Target, a DUF3630 family protein from Pedobacter (possibly a single domain of it): MAIYFKNEIPVVTIIHQIEKFLGESGFKSVLDYKEITLYVYDTADKAVLSIRFWLEGVEYKKLYADTAPEIDKLYNDIEHIILEY

Starting antibody Fv: VH: EVQLQQSGAELVRAGSSVKMSCKASGYTFPFDAMNWVKQRPGQGLEWIGYIVLGNGRTKYNEKFKGKTTLTVDKSSSTAYMQLRSLTSEDSAVYFCARDDSDSNSFHMAYWGQGTTLTVSS VL: DISMTQGTSSLSARLGDRVTISCRASQDISFFLNWYQQKPDGTVSLLIYYTDNLNSGVPSRFSGSGSGTDYSLTISTLEQEDIATYFCQQTYTRSTTFGGGTKLEIK

Folding the sequences together gives this model.
């Protein structure tokens, strides 16, 4: 799913806001510096979401179709955060 | 592999306008940005702005607002830069450059050969 | 805007020397730092992106390092083809900025 940003806030600030939210929510994340992609892991160390950052937008991908309710909530929460920008 | 082909050298009178082109061959992704860079003789690289290929959104260096208009024709994969009210200060080589959609959009992976603009009085 | 300072505008070294080119940002740019090479014929190419990632086809004698405000490009063993001007660039902000360039010459 692809979303264009609404404003000109630095992309690194958006990444840091998402990382902070994930840490406060108990989810592990790792930034891949080659593609500037944030990978989000569940408590079983399974990658459940990837968020690729571009200058003017983000492409995020849900990595599994059938997920536990807390992962579905995570997806919705992340999308809501991205849409603020 | 992406290749950028720029239009040929221009010799123009002061006070006029010029429009130069940059044609991308190969795949382009909607989030890709085409950047334009100015280099005066013996000087460094100066960023002019970019245009997002998928939605036409632009970002300009404040120094070049009012001087420059960036556009894109998605059907021909060609980006354009128009410079207006030309003076001798606009005599330079102009490069187009874009990111690599296989890595990230935070660098200029592909560069055109440059278009030399000479402004005569 | 973020200014980028390359402390040396011109640098001379001998073939086989280890060469380091420095770049300083006016604020923390969180590794969003690239290096470009401009050959004498005017051709510009990307060498290194995001501090230390070598672009495809770039010789392994090139490396990048740094953090915060201070970044470096290193050529481990200088070769004749490395005669060029080297530019750093920050992409921390959408209004990207190049350093002034460092012209590298063989003495």
């Amino acid at each position: 799913m692809a979303i264009y940003f609404k404003n000109e806030i630095p992309v690194v600030t958006i990444i840091h806001q998402i990382e902070k939210f994930l840490g406060e929510s108990g989810f592990k994340s790792v930034l891949d510096y080659k593609e500037i992609t944030l990978y989000v892991y569940d408590t079983a160390d399974k990658a459940v979401l990837s968020i690729r950052f571009w200058l003017e937008g983000v492409e995020y991908k849900k990595l599994y179709a059938d997920t536990a309710p807390e992962i579905d909530k995570l997806y919705n929460d992340i999308e809501h955060i991205i849409l603020e920008y | 592999e992406v290749q950028l082909q720029q239009s040929g050298a221009e010799l123009v009178r002061a006070g006029s306008s010029v429009k130069m082109s940059c044609k991308a061959s190969g795949y382009t992704f909607p989030f890709d940005a085409m950047n334009w860079v100015k280099q005066r003789p013996g000087q460094g690289l100066e960023w002019i702005g970019y245009i997002v290929l998928g939605n036409g959104r632009t970002k300009y260096n404040e120094k070049f607002k009012g001087k420059t208009t960036l556009t894109v024709d998605k059907s021909s994969s060609t980006a354009y830069m128009q410079l207006r009210s030309l003076t001798s200060e606009d005599s330079a080589v102009y490069f187009c450059a874009r990111d690599d959609s296989d890595s990230n959009s935070f660098h200029m992976a592909y560069w055109g050969q440059g278009t030399t603009l000479t402004v005569s009085s | 805007d973020i200014s980028m300072t390359q402390g040396t505008s011109s640098l001379s070294a001998r073939l086989g020397d280890r060469v380091t080119i420095s770049c300083r940002a006016s604020q923390d740019i969180s590794f969003f730092l690239n290096w470009y090479q401009q050959k004498p014929d005017g051709t510009v190419s990307l060498l290194i992106y995001y501090t230390d990632n070598l672009n495809s086809g770039v010789p392994s004698r090139f490396s990048g390092s740094g953090s915060g405000t201070d970044y470096s490009l290193t050529i481990s063993t200088l070769e004749q083809e490395d005669i060029a001007t080297y530019f750093c660039q920050q992409t921390y902000t959408r209004s990207t900025t190049f350093g002034g360039g460092t012209k590298l010459e063989i003495k």

The site spans the target's N-terminal strand and loop (Ala2 to Pro10), the start of a helix (Val11, Val12), the segment Tyr33 to Ile36, and the strands and connecting loop from Arg52 to Glu59. It combines nonpolar side chains with charged groups and accessible backbone. Binder residues carry the prefix H: (heavy chain) or L: (light chain), and target residues carry none. Numbering is sequential along each chain and follows no antibody scheme. All structures and effects on binding described here are computed, not measured. Each mutant is compared with the working design, the best one up to that point.

Leucine in place of H:Phe106 appears detrimental to predicted binding. The phenylalanine, in CDR-H3, rests against a nonpolar patch formed by Val11, Ile36, Phe53, Trp54 and Leu55. The mutant cannot be placed on the target with confidence, so its contacts are unknown. Leucine is also hydrophobic, but probably lacks the size and flat face needed to cover this patch.

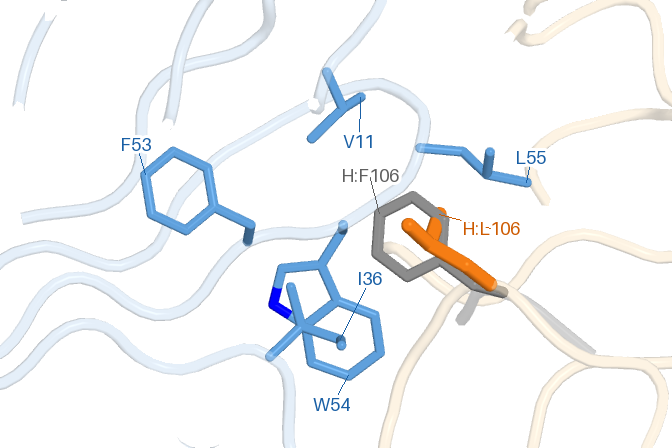
Leucine in place of H:Phe106 near Val11, Ile36, Phe53, Trp54 and Leu55, with the old side chain gray, the new one orange and target residues blue. Each close-up shows one of several predicted models, with close polar atoms joined by dashes; only those that persist from model to model count as bonds in the text.

With tyrosine in place of H:Phe106, the binder's modelled hold on the target is essentially unchanged. The ring meets the same patch and the residue adds a hydrogen bond to the Trp54 backbone, while small contacts elsewhere come and go. Together with the leucine result, this suggests that the aromatic ring is what matters. Phenylalanine stays.

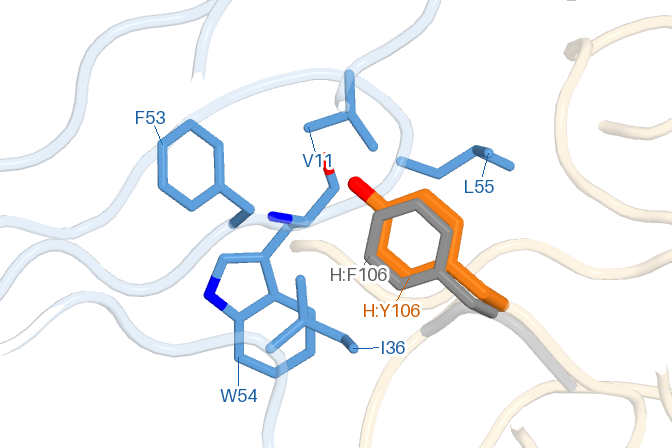
Tyrosine in place of H:Phe106, with Val11, Ile36, Phe53, Trp54 and Leu55.

Assuming the binder acquires glycine in place of L:Arg94, the complex is predicted to be far less stable. This CDR-L3 arginine hydrogen-bonds to the backbone of Glu8, Ile9 and Leu55 and forms a salt bridge with Glu56, thereby linking two target loops. Glycine has no side chain to do this, and the mutant has no reliable bound arrangement.

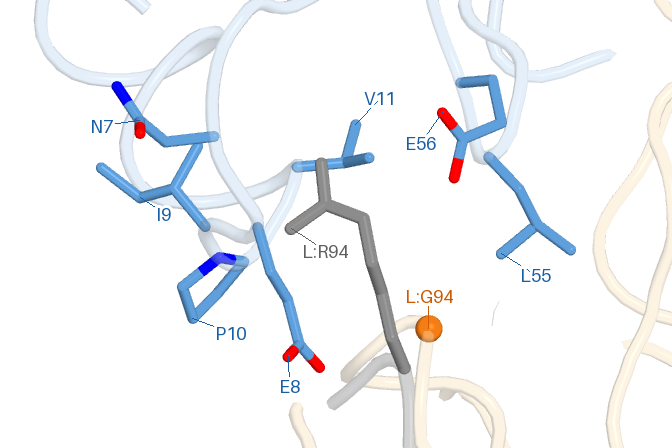
Glycine in place of L:Arg94, with Asn7 to Val11, Leu55 and Glu56.

Tryptophan in place of L:Asn53 appears inconsequential for computed binding. The CDR-L2 asparagine only grazes Tyr33, whereas the indole lies against Lys34. The new contact is probably too peripheral to repay the added bulk, and the mutation is not kept.

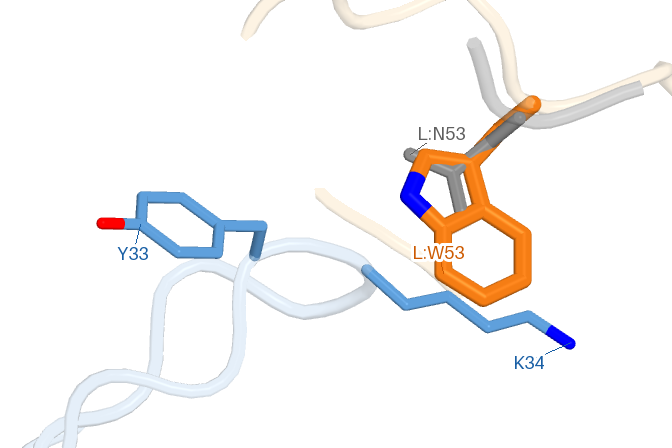
Tryptophan in place of L:Asn53, with Tyr33 and Lys34.

In the mutant with asparagine in place of H:Asp102, the predicted grip on the target is about the same. Either side chain at this CDR-H3 position merely brushes Glu35 and Arg52. The negative charge seems to contribute little on balance, and aspartate remains.

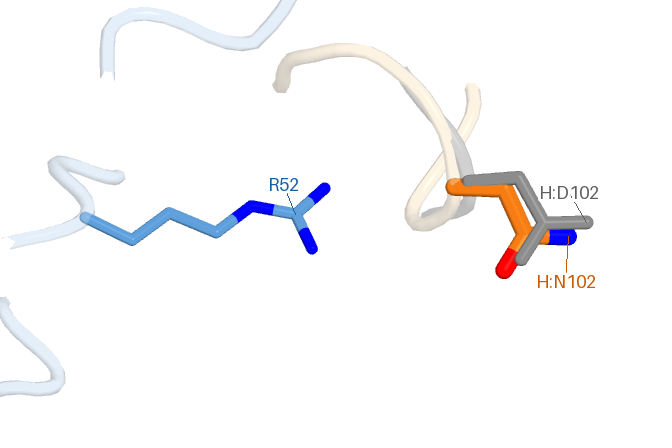
Asparagine in place of H:Asp102, with Arg52.

If the binder carries asparagine in place of L:Arg94, the complex is expected to be much less stable. As with glycine, no dependable binding geometry emerges. Asparagine can donate hydrogen bonds, but it is short and neutral. Polarity alone therefore seems insufficient where arginine reaches both the loop backbones and the Glu56 carboxylate.

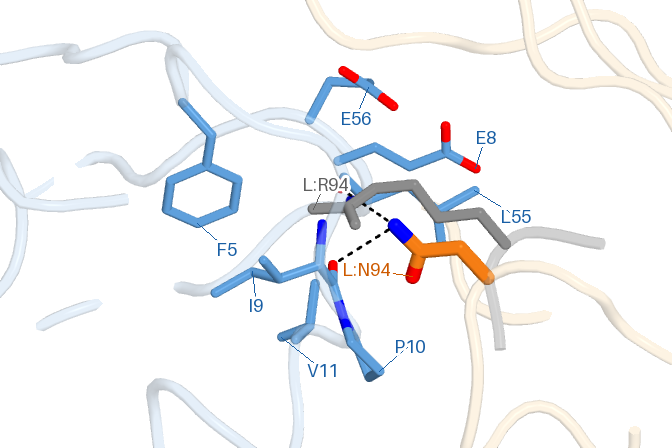
Asparagine in place of L:Arg94, with Phe5, Glu8 to Val11, Leu55 and Glu56.

Valine in place of H:Ser101 appears to make little difference to predicted binding. This CDR-H3 residue loses its contact with Trp54 but still hydrogen-bonds to Arg52 through its own backbone. A main-chain bond needs no particular side chain, which may explain the tolerance. Serine is retained.

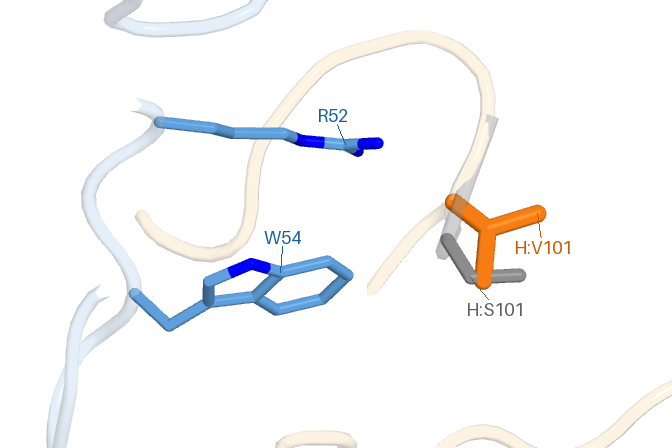
Valine in place of H:Ser101, with Arg52 and Trp54.

With tyrosine in place of H:Phe31, the computed hold on the target is roughly unchanged. The CDR-H1 phenylalanine lies across Ala2, Ile3, Tyr4, Trp54, Gly57 and Val58. Tyrosine keeps only Ala2, Tyr4 and Trp54, while L:Arg94 gains a hydrogen bond to the Asn7 backbone. The remaining ring contacts seem adequate in this design, but the mutation is not adopted.

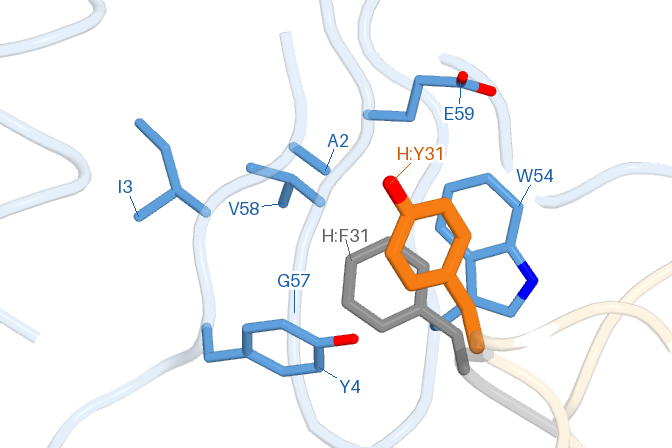
Tyrosine in place of H:Phe31, with Ala2 to Tyr4, Trp54 and Gly57 to Glu59.

Assuming the binder takes glutamate in place of L:Tyr49, the modelled complex is about as stable as before. The framework tyrosine leans on Lys34. Glutamate could in principle pair with that lysine, but it hardly reaches it and forms no salt bridge. Neither the ring nor the opposite charge seems to count for much here, and tyrosine stays.

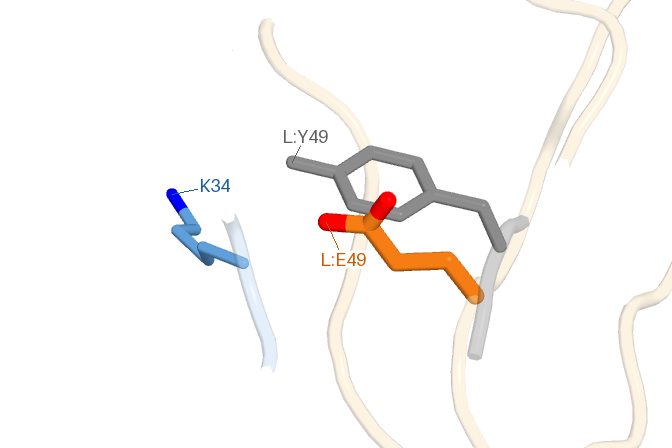
Glutamate in place of L:Tyr49, with Lys34.

Methionine in place of H:Lys59 appears neutral for predicted binding. It keeps this CDR-H2 position in contact with Glu8 but gives up the salt bridge, while H:Arg57 gains a contact with Lys6 and L:Arg94 a bond to the Asn7 backbone. The ion pair may be worth little, as is common near solvent, or these gains may offset it. Lysine is kept.

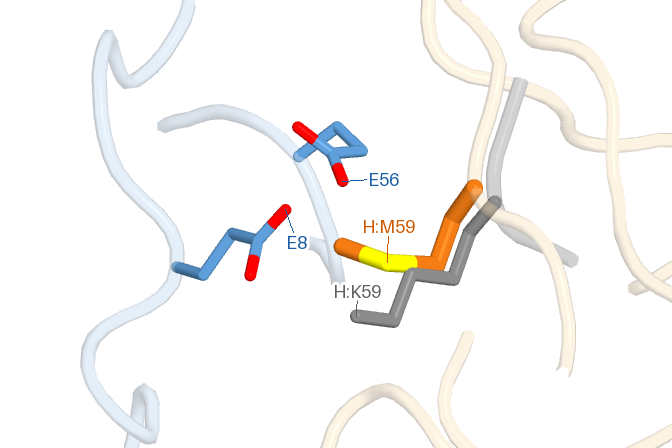
Methionine in place of H:Lys59, with Glu8 and Glu56.

In the mutant with aspartate in place of H:Ser105, the binder's predicted hold on the target is stronger. The CDR-H3 serine touches Trp54 and hydrogen-bonds to the Leu55 backbone. Aspartate preserves both interactions and also presses against Leu55, as H:Tyr50 now does, although H:Arg57 loses close contact with Glu56 and H:Ser101 with Trp54. A carboxylate is a good acceptor for a backbone amide, and a snugger fit at this loop is a plausible source of the gain. This mutant becomes the working design.

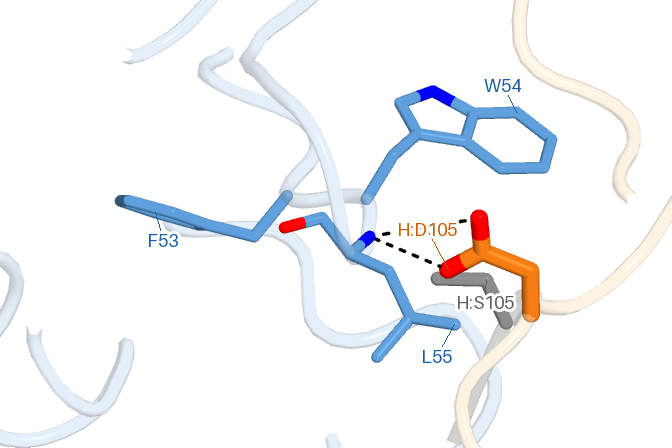
Aspartate in place of H:Ser105, with Phe53, Trp54 and Leu55.

Should the binder acquire valine in place of L:Tyr50, the complex is predicted to be more stable. The smaller CDR-L2 side chain still contacts Tyr33 and Ile36. In addition, L:Phe31 reaches Tyr33, the H:Pro30 backbone hydrogen-bonds to Tyr4, and H:Arg57 closes on Glu56 again. Removing bulk may let the Fv settle more closely across the site. Valine joins H:Asp105 in the working design.

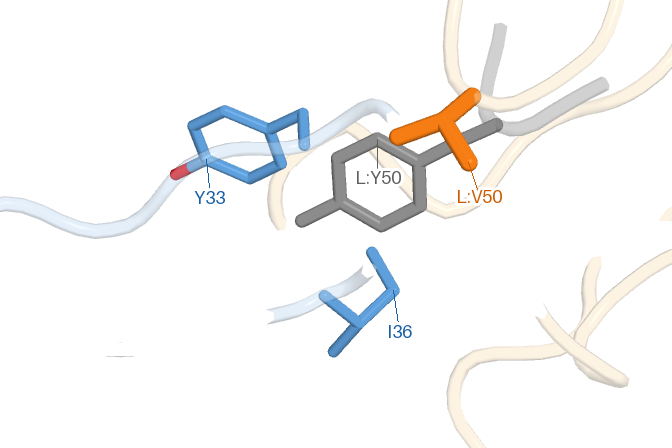
Valine in place of L:Tyr50, with Tyr33 and Ile36.

Methionine in place of H:Asp105 appears severely detrimental to computed binding. It contacts Val11 and Phe53 instead of Trp54 and Leu55, and the hydrogen bond to the Leu55 backbone disappears. So do the bonds from H:Asn104 to Lys34 and from H:Pro30 to Tyr4, and the L:Phe31 contact with Tyr33. Despite its nonpolar surroundings, the position seems to need a short polar side chain such as serine or, better, aspartate, which stays.

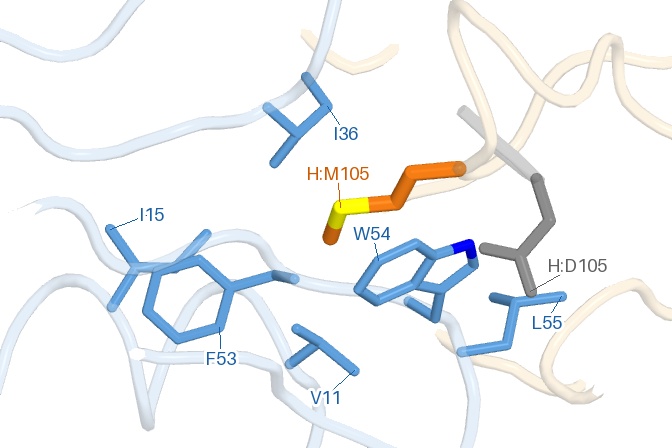
Methionine in place of H:Asp105, with Val11, Ile15, Ile36 and Phe53 to Leu55.

With tyrosine in place of H:Phe31, now alongside H:Asp105 and L:Val50, the modelled hold on the target is weaker. Tyrosine again retains Ala2, Tyr4 and Trp54, here giving up Gly57, Val58 and Glu59. H:Pro30 also loses its bond to Tyr4, and H:Asp105 both its bond to and its contact with Leu55. The hydroxyl tolerated earlier may disturb the fit that this design has since gained, so a neutral result need not transfer between backgrounds. Phenylalanine remains.

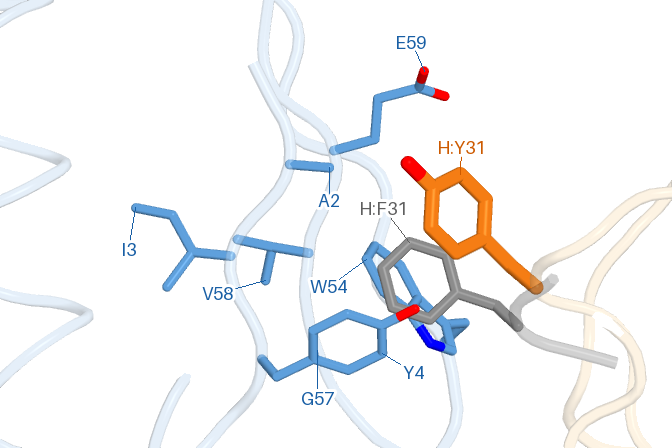
Tyrosine in place of H:Phe31, with Ala2 to Tyr4, Trp54 and Gly57 to Glu59.

Assuming the binder acquires threonine in place of H:Asp99, the predicted stability of the complex stays about level. The CDR-H3 aspartate only skims Trp54, and threonine makes no lasting contact with the target. Heavy-chain contacts around Tyr4, Leu55 and Glu56 rearrange, with no evident net effect. The mutation is not carried forward.

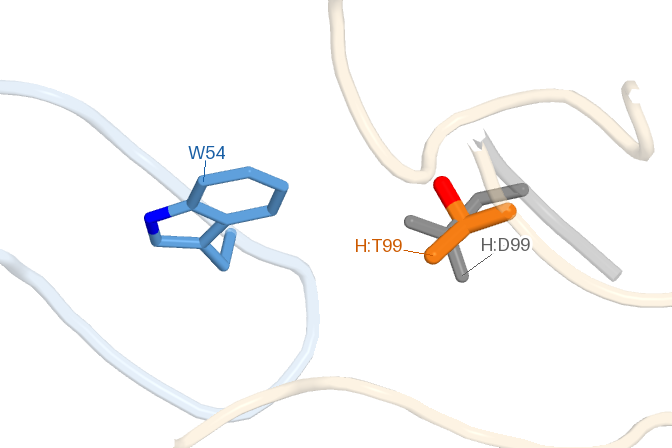
Threonine in place of H:Asp99, with Trp54.

Valine in place of H:Arg57 appears unfavorable for predicted binding. In the working design, this CDR-H2 arginine hydrogen-bonds to the backbone of Phe5 and Asn7 and forms a salt bridge with Glu56. Valine still touches Glu56 but supplies neither donors nor charge, which probably accounts for the loss. Arginine is retained.

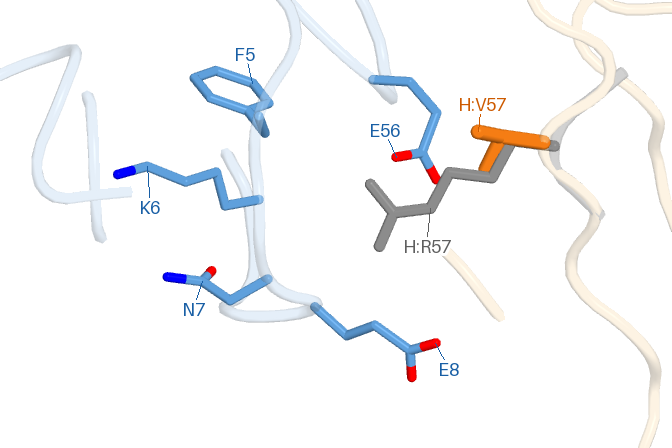
Valine in place of H:Arg57, with Phe5 to Glu8 and Glu56.

In the mutant with histidine in place of H:Phe29, the computed hold on the target is stronger. The imidazole maintains this CDR-H1 position's contact with Trp54 and adds a hydrogen bond to Glu59, which phenylalanine cannot make. That bond apparently outweighs the loss of the H:Pro30 bond to Tyr4 and the H:Phe31 contact with Val58. Histidine enters the working design.

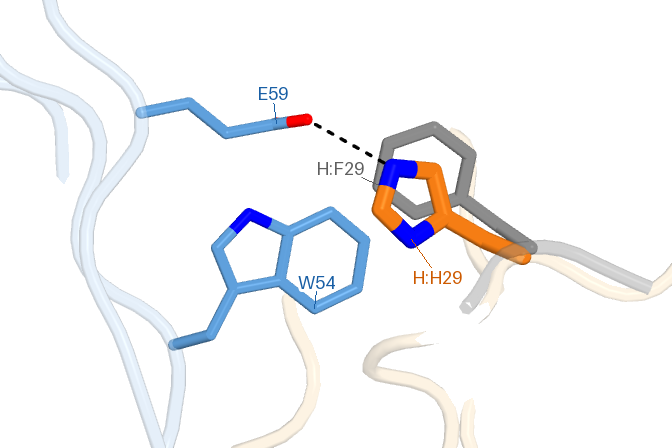
Histidine in place of H:Phe29, with Trp54 and Glu59.

If the binder takes phenylalanine in place of L:Tyr92, the complex is expected to be about as stable as before. Either ring at this CDR-L3 position rests on Val12, so the hydroxyl seems dispensable. L:Val50 loses its contact with Ile36 at no clear cost, and tyrosine stays.

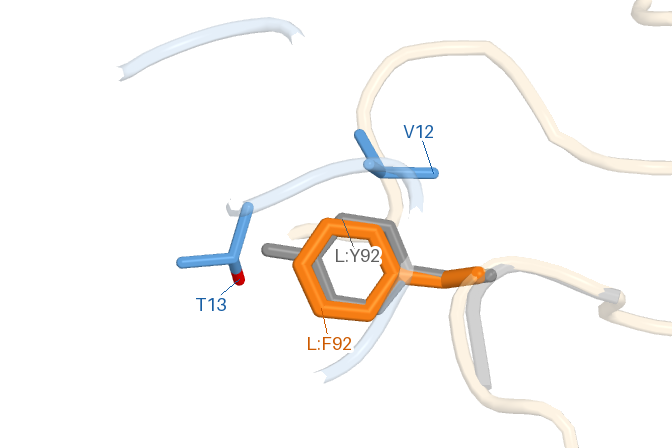
Phenylalanine in place of L:Tyr92, with Val12 and Thr13.

The best design overall carries aspartate in place of H:Ser105, valine in place of L:Tyr50 and histidine in place of H:Phe29. Its interface is modelled with confidence, and it is predicted to bind far better than the starting Fv.

Final design: VH: EVQLQQSGAELVRAGSSVKMSCKASGYTHPFDAMNWVKQRPGQGLEWIGYIVLGNGRTKYNEKFKGKTTLTVDKSSSTAYMQLRSLTSEDSAVYFCARDDSDSNDFHMAYWGQGTTLTVSS VL: DISMTQGTSSLSARLGDRVTISCRASQDISFFLNWYQQKPDGTVSLLIYVTDNLNSGVPSRFSGSGSGTDYSLTISTLEQEDIATYFCQQTYTRSTTFGGGTKLEIK

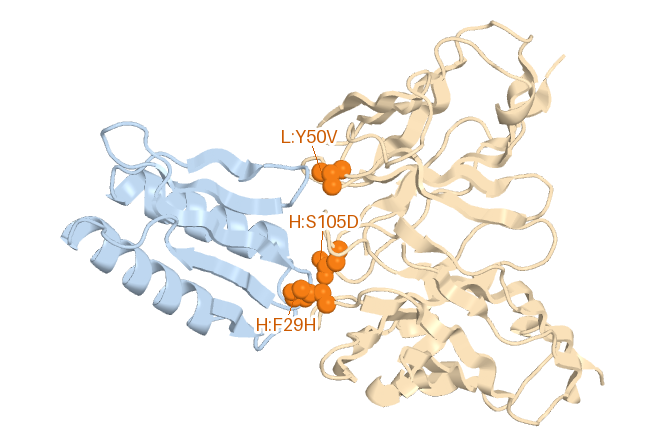
The whole final complex, with the target pale blue, the binder pale orange and the side chains that differ from the start as orange spheres.

For this target, the predictions favor an aromatic core flanked by well-placed polar groups. The patch around Val11, Ile36, Trp54 and Leu55 calls for phenylalanine or tyrosine at H:106, and the surface around Ala2, Tyr4 and Trp54 is best served by phenylalanine at H:31. Long, positively charged donors, the arginines at L:94 and H:57, tie Glu56 to the backbone of the N-terminal loop. The Leu55 backbone prefers a short acceptor at H:105, with aspartate the best tried. Histidine at H:29 serves both Trp54 and Glu59, and a compact hydrophobic residue at L:50 suits Tyr33 and Ile36.

The predictions argue against short, neutral replacements for either arginine, leucine at H:106, a long nonpolar side chain at H:105, and tyrosine at H:31 once H:Asp105 and L:Val50 are present. The mutations tried at H:59, H:99, H:101, H:102, L:49, L:53 and L:92 leave predicted binding about level, so these positions seem to offer latitude but little gain.